A tryptophan on a beta strand sits in the middle of this binding site, with small hydrophobic, polar and charged side chains around it. It belongs to our target, a DUF5953 family protein from Archangiaceae.

The target sequence, which may be a single domain of the protein: MTATSRSLSLVAYAPALTRDDGRPLTIVHGMERAFPGLHLGWMISEEGQRIPLQERDAFVSRERKDGGFPLLRNGDDRFRVTVTGWERPAGTSPGGQAQFEVHANLPLNVGGMAAADVLEAVGEGARAFWGHVDPGGRSTP

The starting binder, a nanobody: QVQLVESGGGLVQAGGSLRLSCAASGSINPKGRMGWYRQAPGKQRELVAAIDHLGYANYADSVKGRFTLSRDNAKNTVYLQMNSLKPEDTAVYYCNVRGDNIYWGQGTQVTVSS

Structure prediction before any mutation:
């Protein structure tokens, strides 16, 4: 278990979010559809606590701080999946326009086919024009 | 568990400079975003500057041209160079790391006197 606790990190780049953009919810639904049993029904609070969301879809549709959406996760600490997004401002992105960065993290032991399906759902939901996937894990100073 | 250790705050005259540092004690997602927020008394906490894993930084309009954020990935540390400080920059400055989790520092006070 500990030998397989590393993660895969996806960063995807897409057109900047608009006020009424449905893409955050599309990303969440796509991930859940691509991996049966996945439910991204919790957020990470400012204090780092997992907080259940009673009306998850409405919350995800409504919250747009810093041009993105909240850090969401599933309820399983052993099989932890997260997704979030934020604005990448104009002039700092490829092409010079503001962009939406989506960050998803999956356990490395999710299996190659399931991981590919989830990552594809993120890219399609975001309407990403490029991205990269790396072995995740944590950097230590 | 990750701790963010902030340093460099203090009292400075208007027009002066300070350099804030924030080092992550522990493992963080290397693709995460690091940055600084600030909160003045009676105001909501606001983003000051954030820098992504590629080294691209963005800034609040109120600090553009005066503040520079940089990142040392080998040390998991960010630095906020604050120049031409104004009394309205007076606030508690909080380090933030965001990726697959959210971490906050304890805050460091910056006070700019007239």
């Amino acid at each position: 278990m500990t030998a397989t606790s590393r993660s895969l990190s996806l960063v995807a780049y897409a057109p900047a979010l608009t006020r009424d953009d449905g893409r955050p919810l599309t990303i969440v639904h796509g991930m859940e559809r691509a991996f049966p049993g996945l439910h991204l029904g919790w957020m990470i609070s400012e204090e780092g606590q997992r907080i259940p969301l009673q009306e998850r879809d409405a919350f995800v549709s409504r919250e747009r701080k810093d041009g993105g959406f909240p850090l969401l996760r599933n309820g399983d600490d052993r099989f932890r999946v997260t997704v979030t997004g934020w604005e990448r401002p104009a002039g700092t992105s490829p092409g010079g326009q503001a962009q939406f960065e989506v960050h998803a993290n999956l356990p490395l032991n999710v299996g190659g086919m399931a991981a590919a399906d989830v990552l594809e759902a993120v890219g399609e939901g975001a309407r990403a024009f490029w991205g990269h996937v790396d072995p995740g894990g944590r950097s230590t100073p | 568990q990750v701790q963010l250790v902030e340093s460099g705050g203090g009292l400075v005259q208007a027009g002066g400079s300070l350099r804030l540092s924030c080092a992550a004690s522990g493992s963080i997602n290397p693709k995460g975003r690091m940055g600084w927020y600030r909160q003045a008394p009676g105001k909501q906490r606001e983003l000051v500057a954030a820098i992504d894993h590629l080294g691209y930084a963005n800034y609040a309009d109120s600090v553009k041209g005066r503040f520079t954020l940089s990142r040392d990935n080998a040390k998991n540390t960010v630095y906020l160079q604050m120049n031409s400080l104004k009394p309205e920059d007076t606030a508690v400055y909080y380090c933030n790391v965001r990726g697959d989790n959210i971490y906050w520092g304890q805050g460091t006070q910056v006070t700019v006197s007239s």

Every structure and every effect of a substitution described here is computed rather than measured. Numbering runs sequentially along each chain, without an antibody scheme, and substitutions are always in the binder. Each variant is built on the current lead, initially the starting nanobody, and compared with it.

The first variant changes D to N at position 52 and Y to G at position 56, both in CDR2. D52 forms a salt bridge with target R88, and Y56 lies against target R88 and T92. The pair is predicted to be severely damaging, leaving no reliable binding pose. Removing a charge and a ring together may cost the loop its hold on R88.

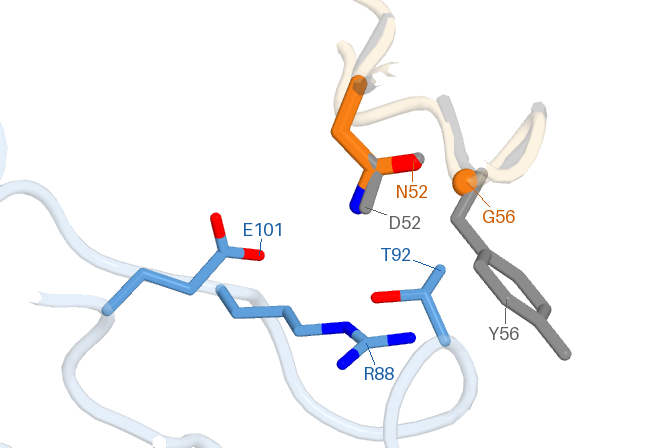
D to N at position 52 and Y to G at position 56, overlaid on the earlier pose, with old side chains gray, new ones orange and target R88, T92 and E101 blue. Throughout, dashed lines are the polar contacts of just the one model drawn; only those that persist from model to model count as bonds in the text.

Next come K to L at position 31 in CDR1 and N to H at position 58 in CDR2. K31 touches target V11 and H132 and pairs with D134, while N58 meets target P89. This variant is predicted to bind better and becomes the current lead. L31 rests on target S9, L10, H132 and D134, and H58 adds target T92. The patch around position 31 may prefer nonpolar packing to a salt bridge, though either substitution could be responsible.

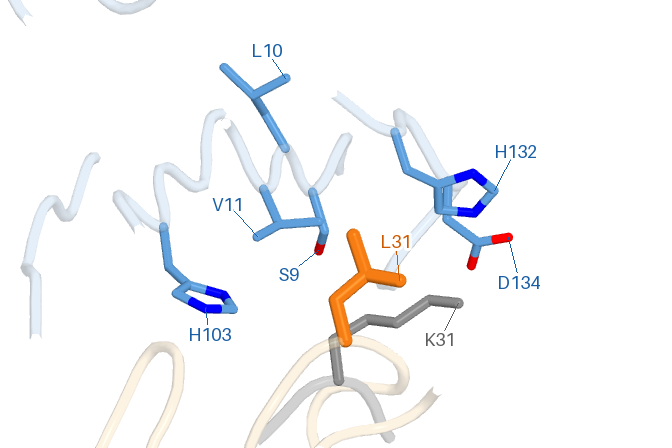
K to L at position 31, among target S9, L10, V11, H132 and D134.

Another variant combines S to G at position 27, L to F at position 31 and Y to F at position 56. S27 grazes target R138, L31 occupies its patch, and Y56 now leans on target P94. It scores above the current lead and replaces it. G27 has no lasting contact and F56 only faint ones, but F31 keeps leucine's partners and adds target V11 and V133. The broad ring plausibly covers these strands more fully.

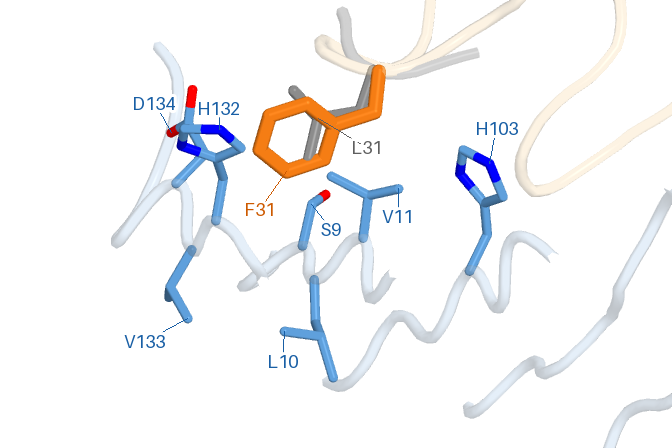
L to F at position 31, with target S9, L10, V11, H132, V133 and D134.

H to N at position 53 arrives with R to P at position 98 and G to N at position 99, both in CDR3. H53 brushes target V11 and Y13, R98 forms a salt bridge with target E46, and G99 skims target L71, T84 and W86. Predicted binding is far worse, with no dependable pose. Proline removes the charge and may also distort the loop.

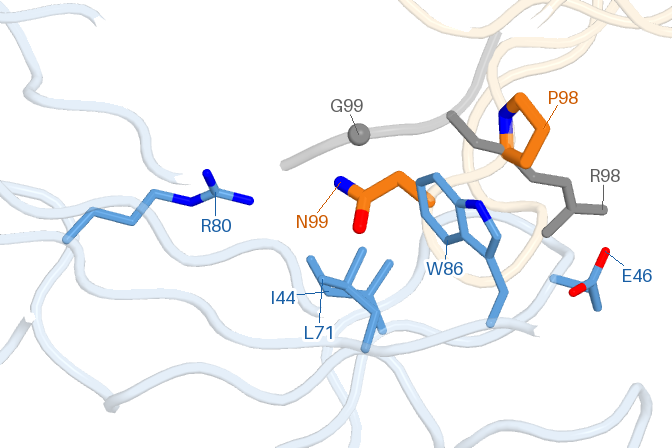
R to P at position 98 and G to N at position 99, overlaid on the earlier pose near target E46, L71 and W86.

Now consider F to W at position 56, D to W at position 100 and N to G at position 101. F56 and N101 make only glancing contacts, whereas D100 holds target R80 by a salt bridge and a backbone hydrogen bond. The variant scores far below the current lead and cannot be placed with confidence. Tryptophan cannot replace the charge that complements R80, which is one likely cause.

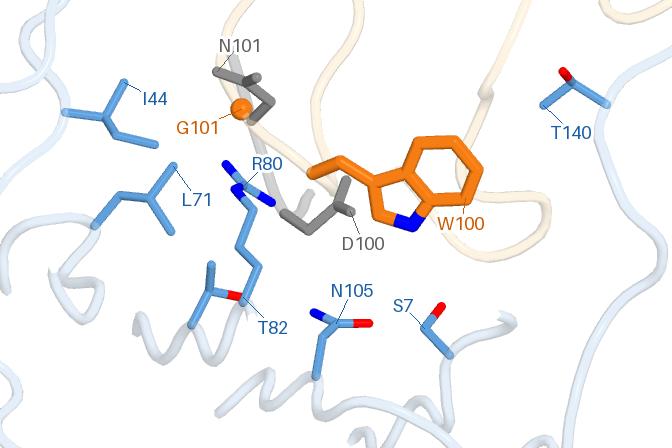
D to W at position 100 and N to G at position 101, overlaid on the earlier pose beside target L71, R80 and N105.

F to W at position 31 is paired with R to I at position 98, altering the ring on target V11 and H132 and the partner of target E46. This is predicted to be highly damaging, and no clear pose emerges. An oversized ring, the lost charge or both could be to blame.

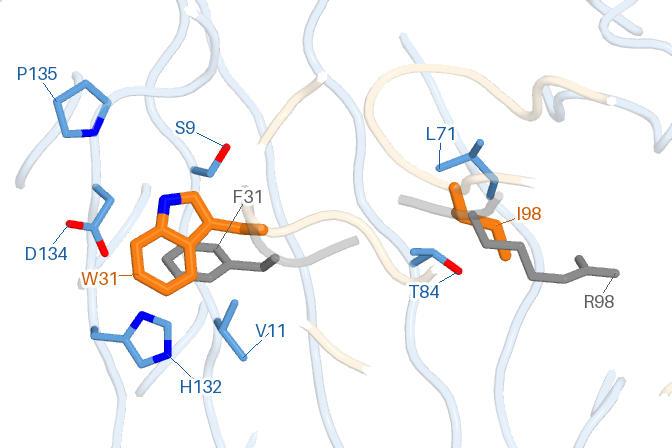
F to W at position 31 and R to I at position 98, with target V11, L71, T84 and H132.

Then come N to Q at position 29 and G to S at position 99. N29 hydrogen bonds to target S9 and N105, and G99 lies lightly by target L71, T84 and W86. The variant is predicted to bind much more weakly. Q29 bonds to target S7 and S9 instead, and binder F31 loses target V133, so the longer amide may nudge CDR1 out of place.

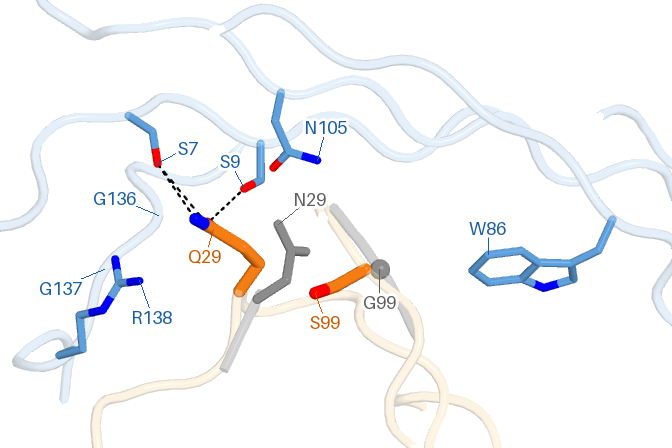
N to Q at position 29 and G to S at position 99, with target S7, S9, W86 and N105.

The following variant takes P to Y at position 30 and F to V at position 56. P30 sits against target S9 and D134, while F56 grazes target R88 and T92. It scores far below the current lead. Y30 only brushes target P135 and G137, and binder F31 loses target L10, V11 and V133. Proline's rigid backbone probably helps aim the neighboring ring.

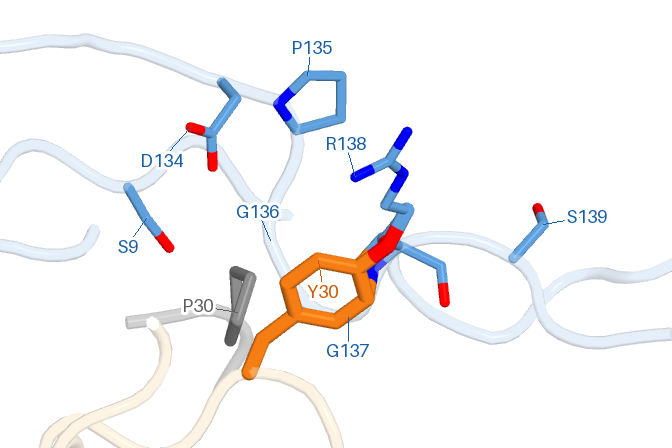
P to Y at position 30, near target S9, D134, P135 and G137.

In CDR2, H to F at position 53 accompanies F to Y at position 56. H53 only just reaches target V11 and Y13, as F56 does target R88 and T92. The combination is predicted to be advantageous, and both are carried forward. F53 settles on target V11 and H132 and Y56 on target T92, although binder D52 loses its salt bridge. F53 may extend the hydrophobic cluster around F31.

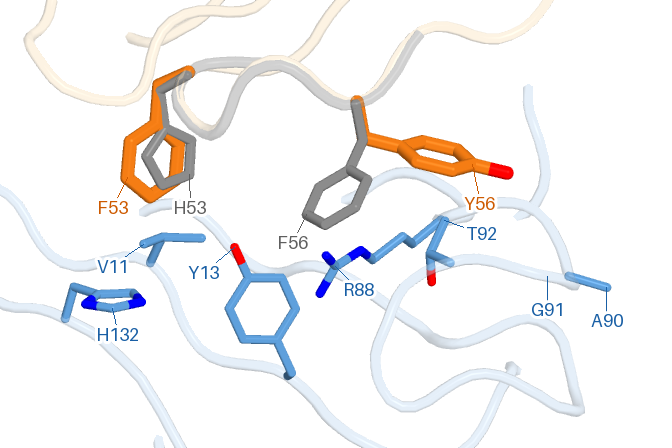
H to F at position 53 and F to Y at position 56, with target V11, Y13, T92 and H132.

Next are F to L at position 31, R to W at position 33 and D to F at position 100. The outgoing residues contact the target's V11 patch, W86 and R80, respectively. Predicted binding is much worse, without a credible pose. Disturbing several anchors at once obscures which matters most.

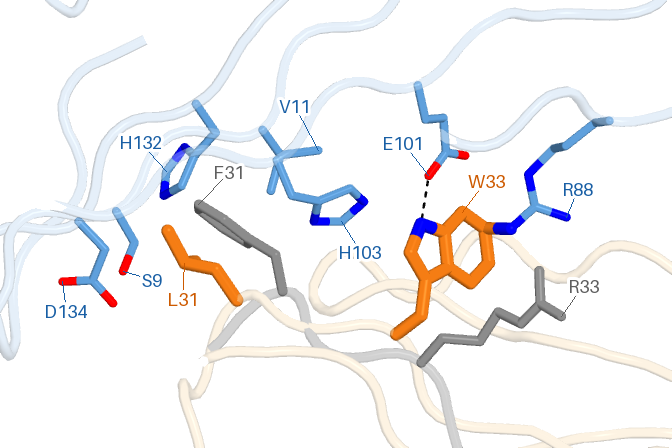
F to L at position 31 and R to W at position 33, with target V11, R88, E101 and H132.

N to Q at position 29 returns with G to A at position 99 and D to I at position 100. N29 bonds to target S9 and N105, G99 skims the surface near target T84, and D100 pairs with target R80. The set is predicted to be very damaging, and the pose is unresolved. Lost polar pairing is a reasonable suspect.

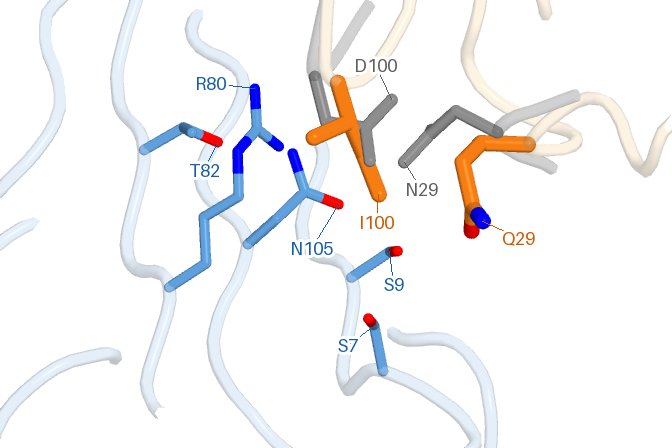
N to Q at position 29 and D to I at position 100, overlaid on the earlier pose by target S9, R80 and N105.

Another set is F to W at position 31, D to W at position 52 and Y to L at position 56. F31 covers the target's V11 patch, D52 grazes target R88, and Y56 rests on target T92. It scores far below the current lead, with no trustworthy pose. The tryptophans may be too bulky to fit.

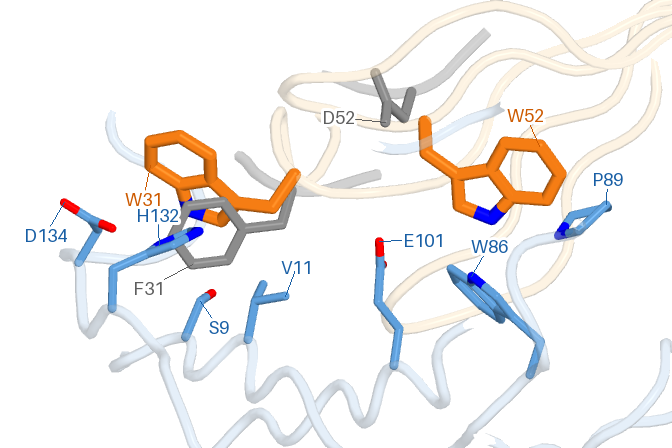
F to W at position 31 and D to W at position 52, with target V11, W86, P89 and H132.

R to D at position 33, L to F at position 54 and D to E at position 100 follow. R33 lies on target W86, L54 brushes target Y13 and R88, and D100 holds target R80. The variant is predicted to bind far more weakly and finds no convincing pose. Glutamate keeps the charge at 100, so its extra length may matter, as may the charge reversal at 33 or the ring at 54.

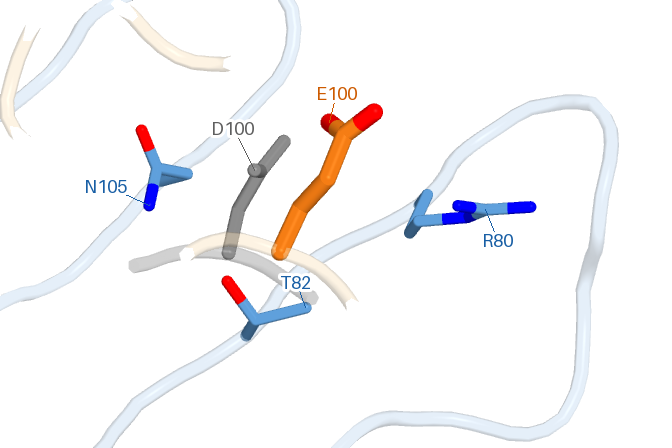
D to E at position 100, beside target R80, T82 and N105.

Now take F to L at position 31 with D to Y at position 52. F31 spans the target's V11 patch, and D52 hardly reaches target R88. Predicted binding is far worse. Y52 gains target W86, R88 and P89, but L31 retains only target S9, V11 and D134, and binder P30 loses its packing. The loosened CDR1 looks like the greater problem.

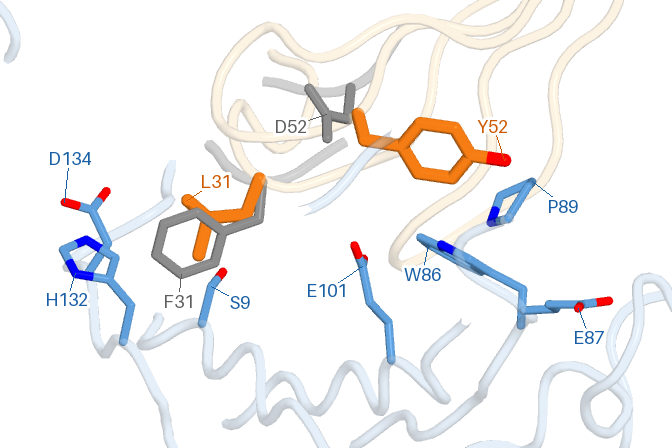
F to L at position 31 and D to Y at position 52, with target S9, W86, P89 and D134.

F to Y at position 31 comes with L to G at position 54, replacing the same ring and a light contact with target Y13 and R88. This is predicted to be strongly damaging. The pose shifts, Y31 makes a backbone hydrogen bond with target H103, and both Y31 and F53 leave target V11. G54 has no stable contact. The patch may not accommodate the added hydroxyl, or glycine may loosen CDR2.

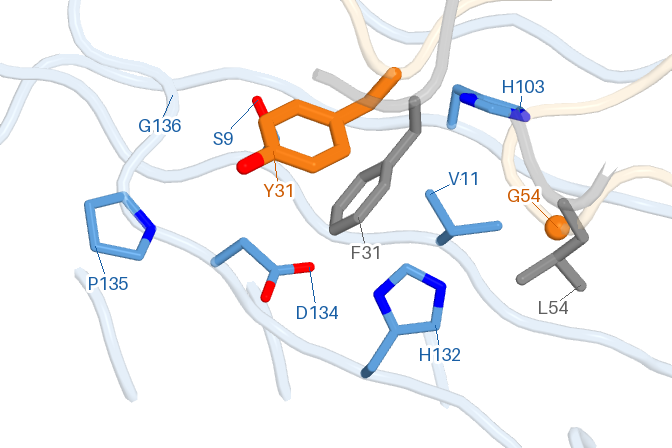
F to Y at position 31 and L to G at position 54, with target S9, V11, H103 and D134.

A further variant joins N to Q at position 29, F to S at position 31 and Y to W at position 56. The old residues engage the target's S9 and N105, its V11 patch and its T92, respectively. It scores far below the current lead. W56 reaches target P94, but Q29 and S31 make only faint contacts. Serine is presumably too small to cover the patch.

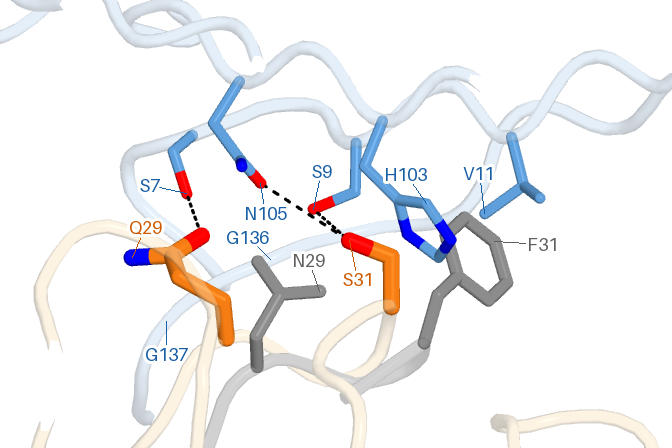
N to Q at position 29 and F to S at position 31, with target S7, S9, V11 and N105.

Next come G to S at position 27, G to A at position 32 and D to Y at position 52. Neither glycine steadily touches the target, and D52 grazes target R88. The variant is predicted to bind more tightly and becomes the current lead. S27 and A32 stay off the interface, while Y52 lies across target W86, R88 and P89. That aromatic packing probably helps, though the others could shape CDR1. It also suggests that the earlier Y52 variant suffered from its leucine at 31.

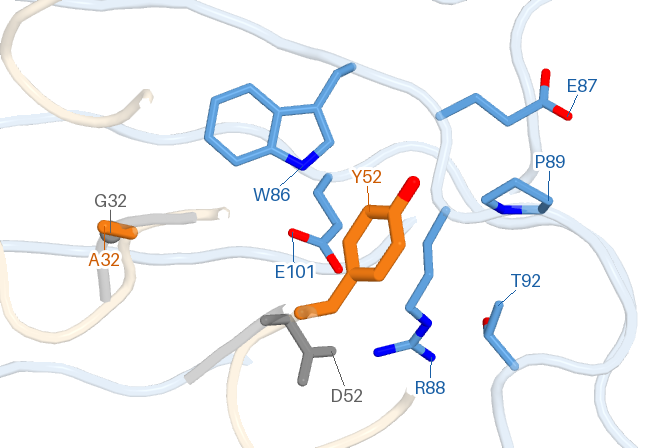
D to Y at position 52 and G to A at position 32, with target W86, R88 and P89.

P to S at position 30 is combined with I to T at position 102. P30 touches target S9 and D134, and I102 nestles against target I44, E46 and L71. The variant is predicted to bind much worse. S30 gains a hydrogen bond to target D134, but T102 only skims its neighbors and binder R98 loses its salt bridge. The new bond apparently cannot repay the lost rigidity and nonpolar contact.

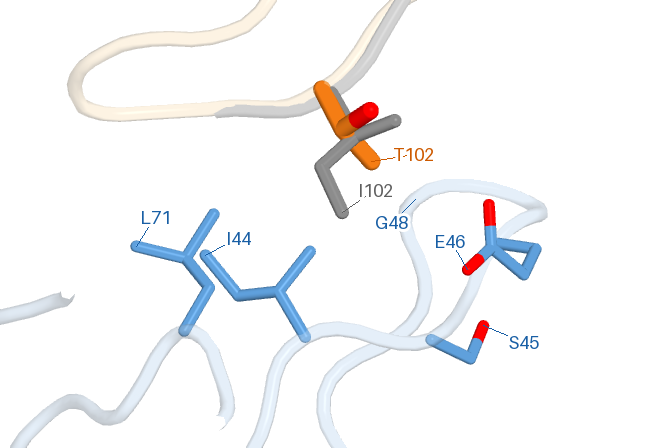
I to T at position 102, among target I44, S45, E46, G48 and L71.

The best design overall carries F31, A32, Y52, F53 and H58. It has a confidently modelled interface and is predicted to bind far better than the start.

Its sequence: QVQLVESGGGLVQAGGSLRLSCAASGSINPFARMGWYRQAPGKQRELVAAIYFLGYAHYADSVKGRFTLSRDNAKNTVYLQMNSLKPEDTAVYYCNVRGDNIYWGQGTQVTVSS

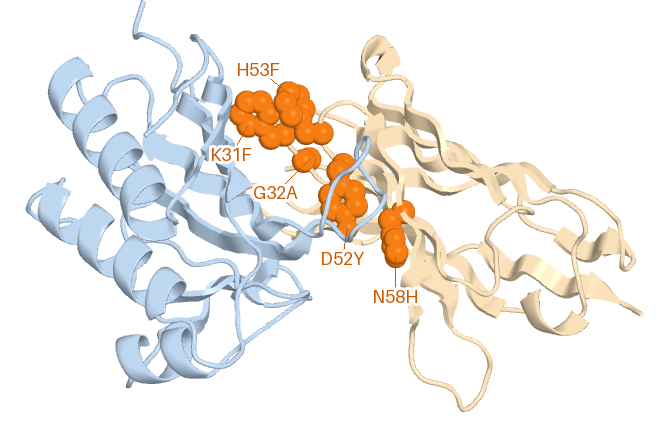
The final complex, with the target pale blue, the binder pale orange and side chains that differ from the start as orange spheres.

Because substitutions always come in groups, the lessons for single positions are inferences. The predictions favor phenylalanine at binder position 31 on the strands around target V11 and H132, with F53 beside it, a rigid P30 and the short amide of N29 bonding to target S9 and N105. They also favor a tyrosine at 52 across target W86, R88 and P89, with binder Y56 and H58 along the adjoining loop.

Elsewhere, the best predicted interface keeps arginines at 33 and 98 against target W86, where they pair with target D66 and E46, respectively. It retains an aspartate at 100 for target R80 and a hydrophobic isoleucine at 102 for target I44 and L71, while binder W104 hydrogen bonds to target E46. The predictions argue against shrinking, enlarging or hydroxylating F31, lengthening N29, and replacing P30, G99 or the charged anchors.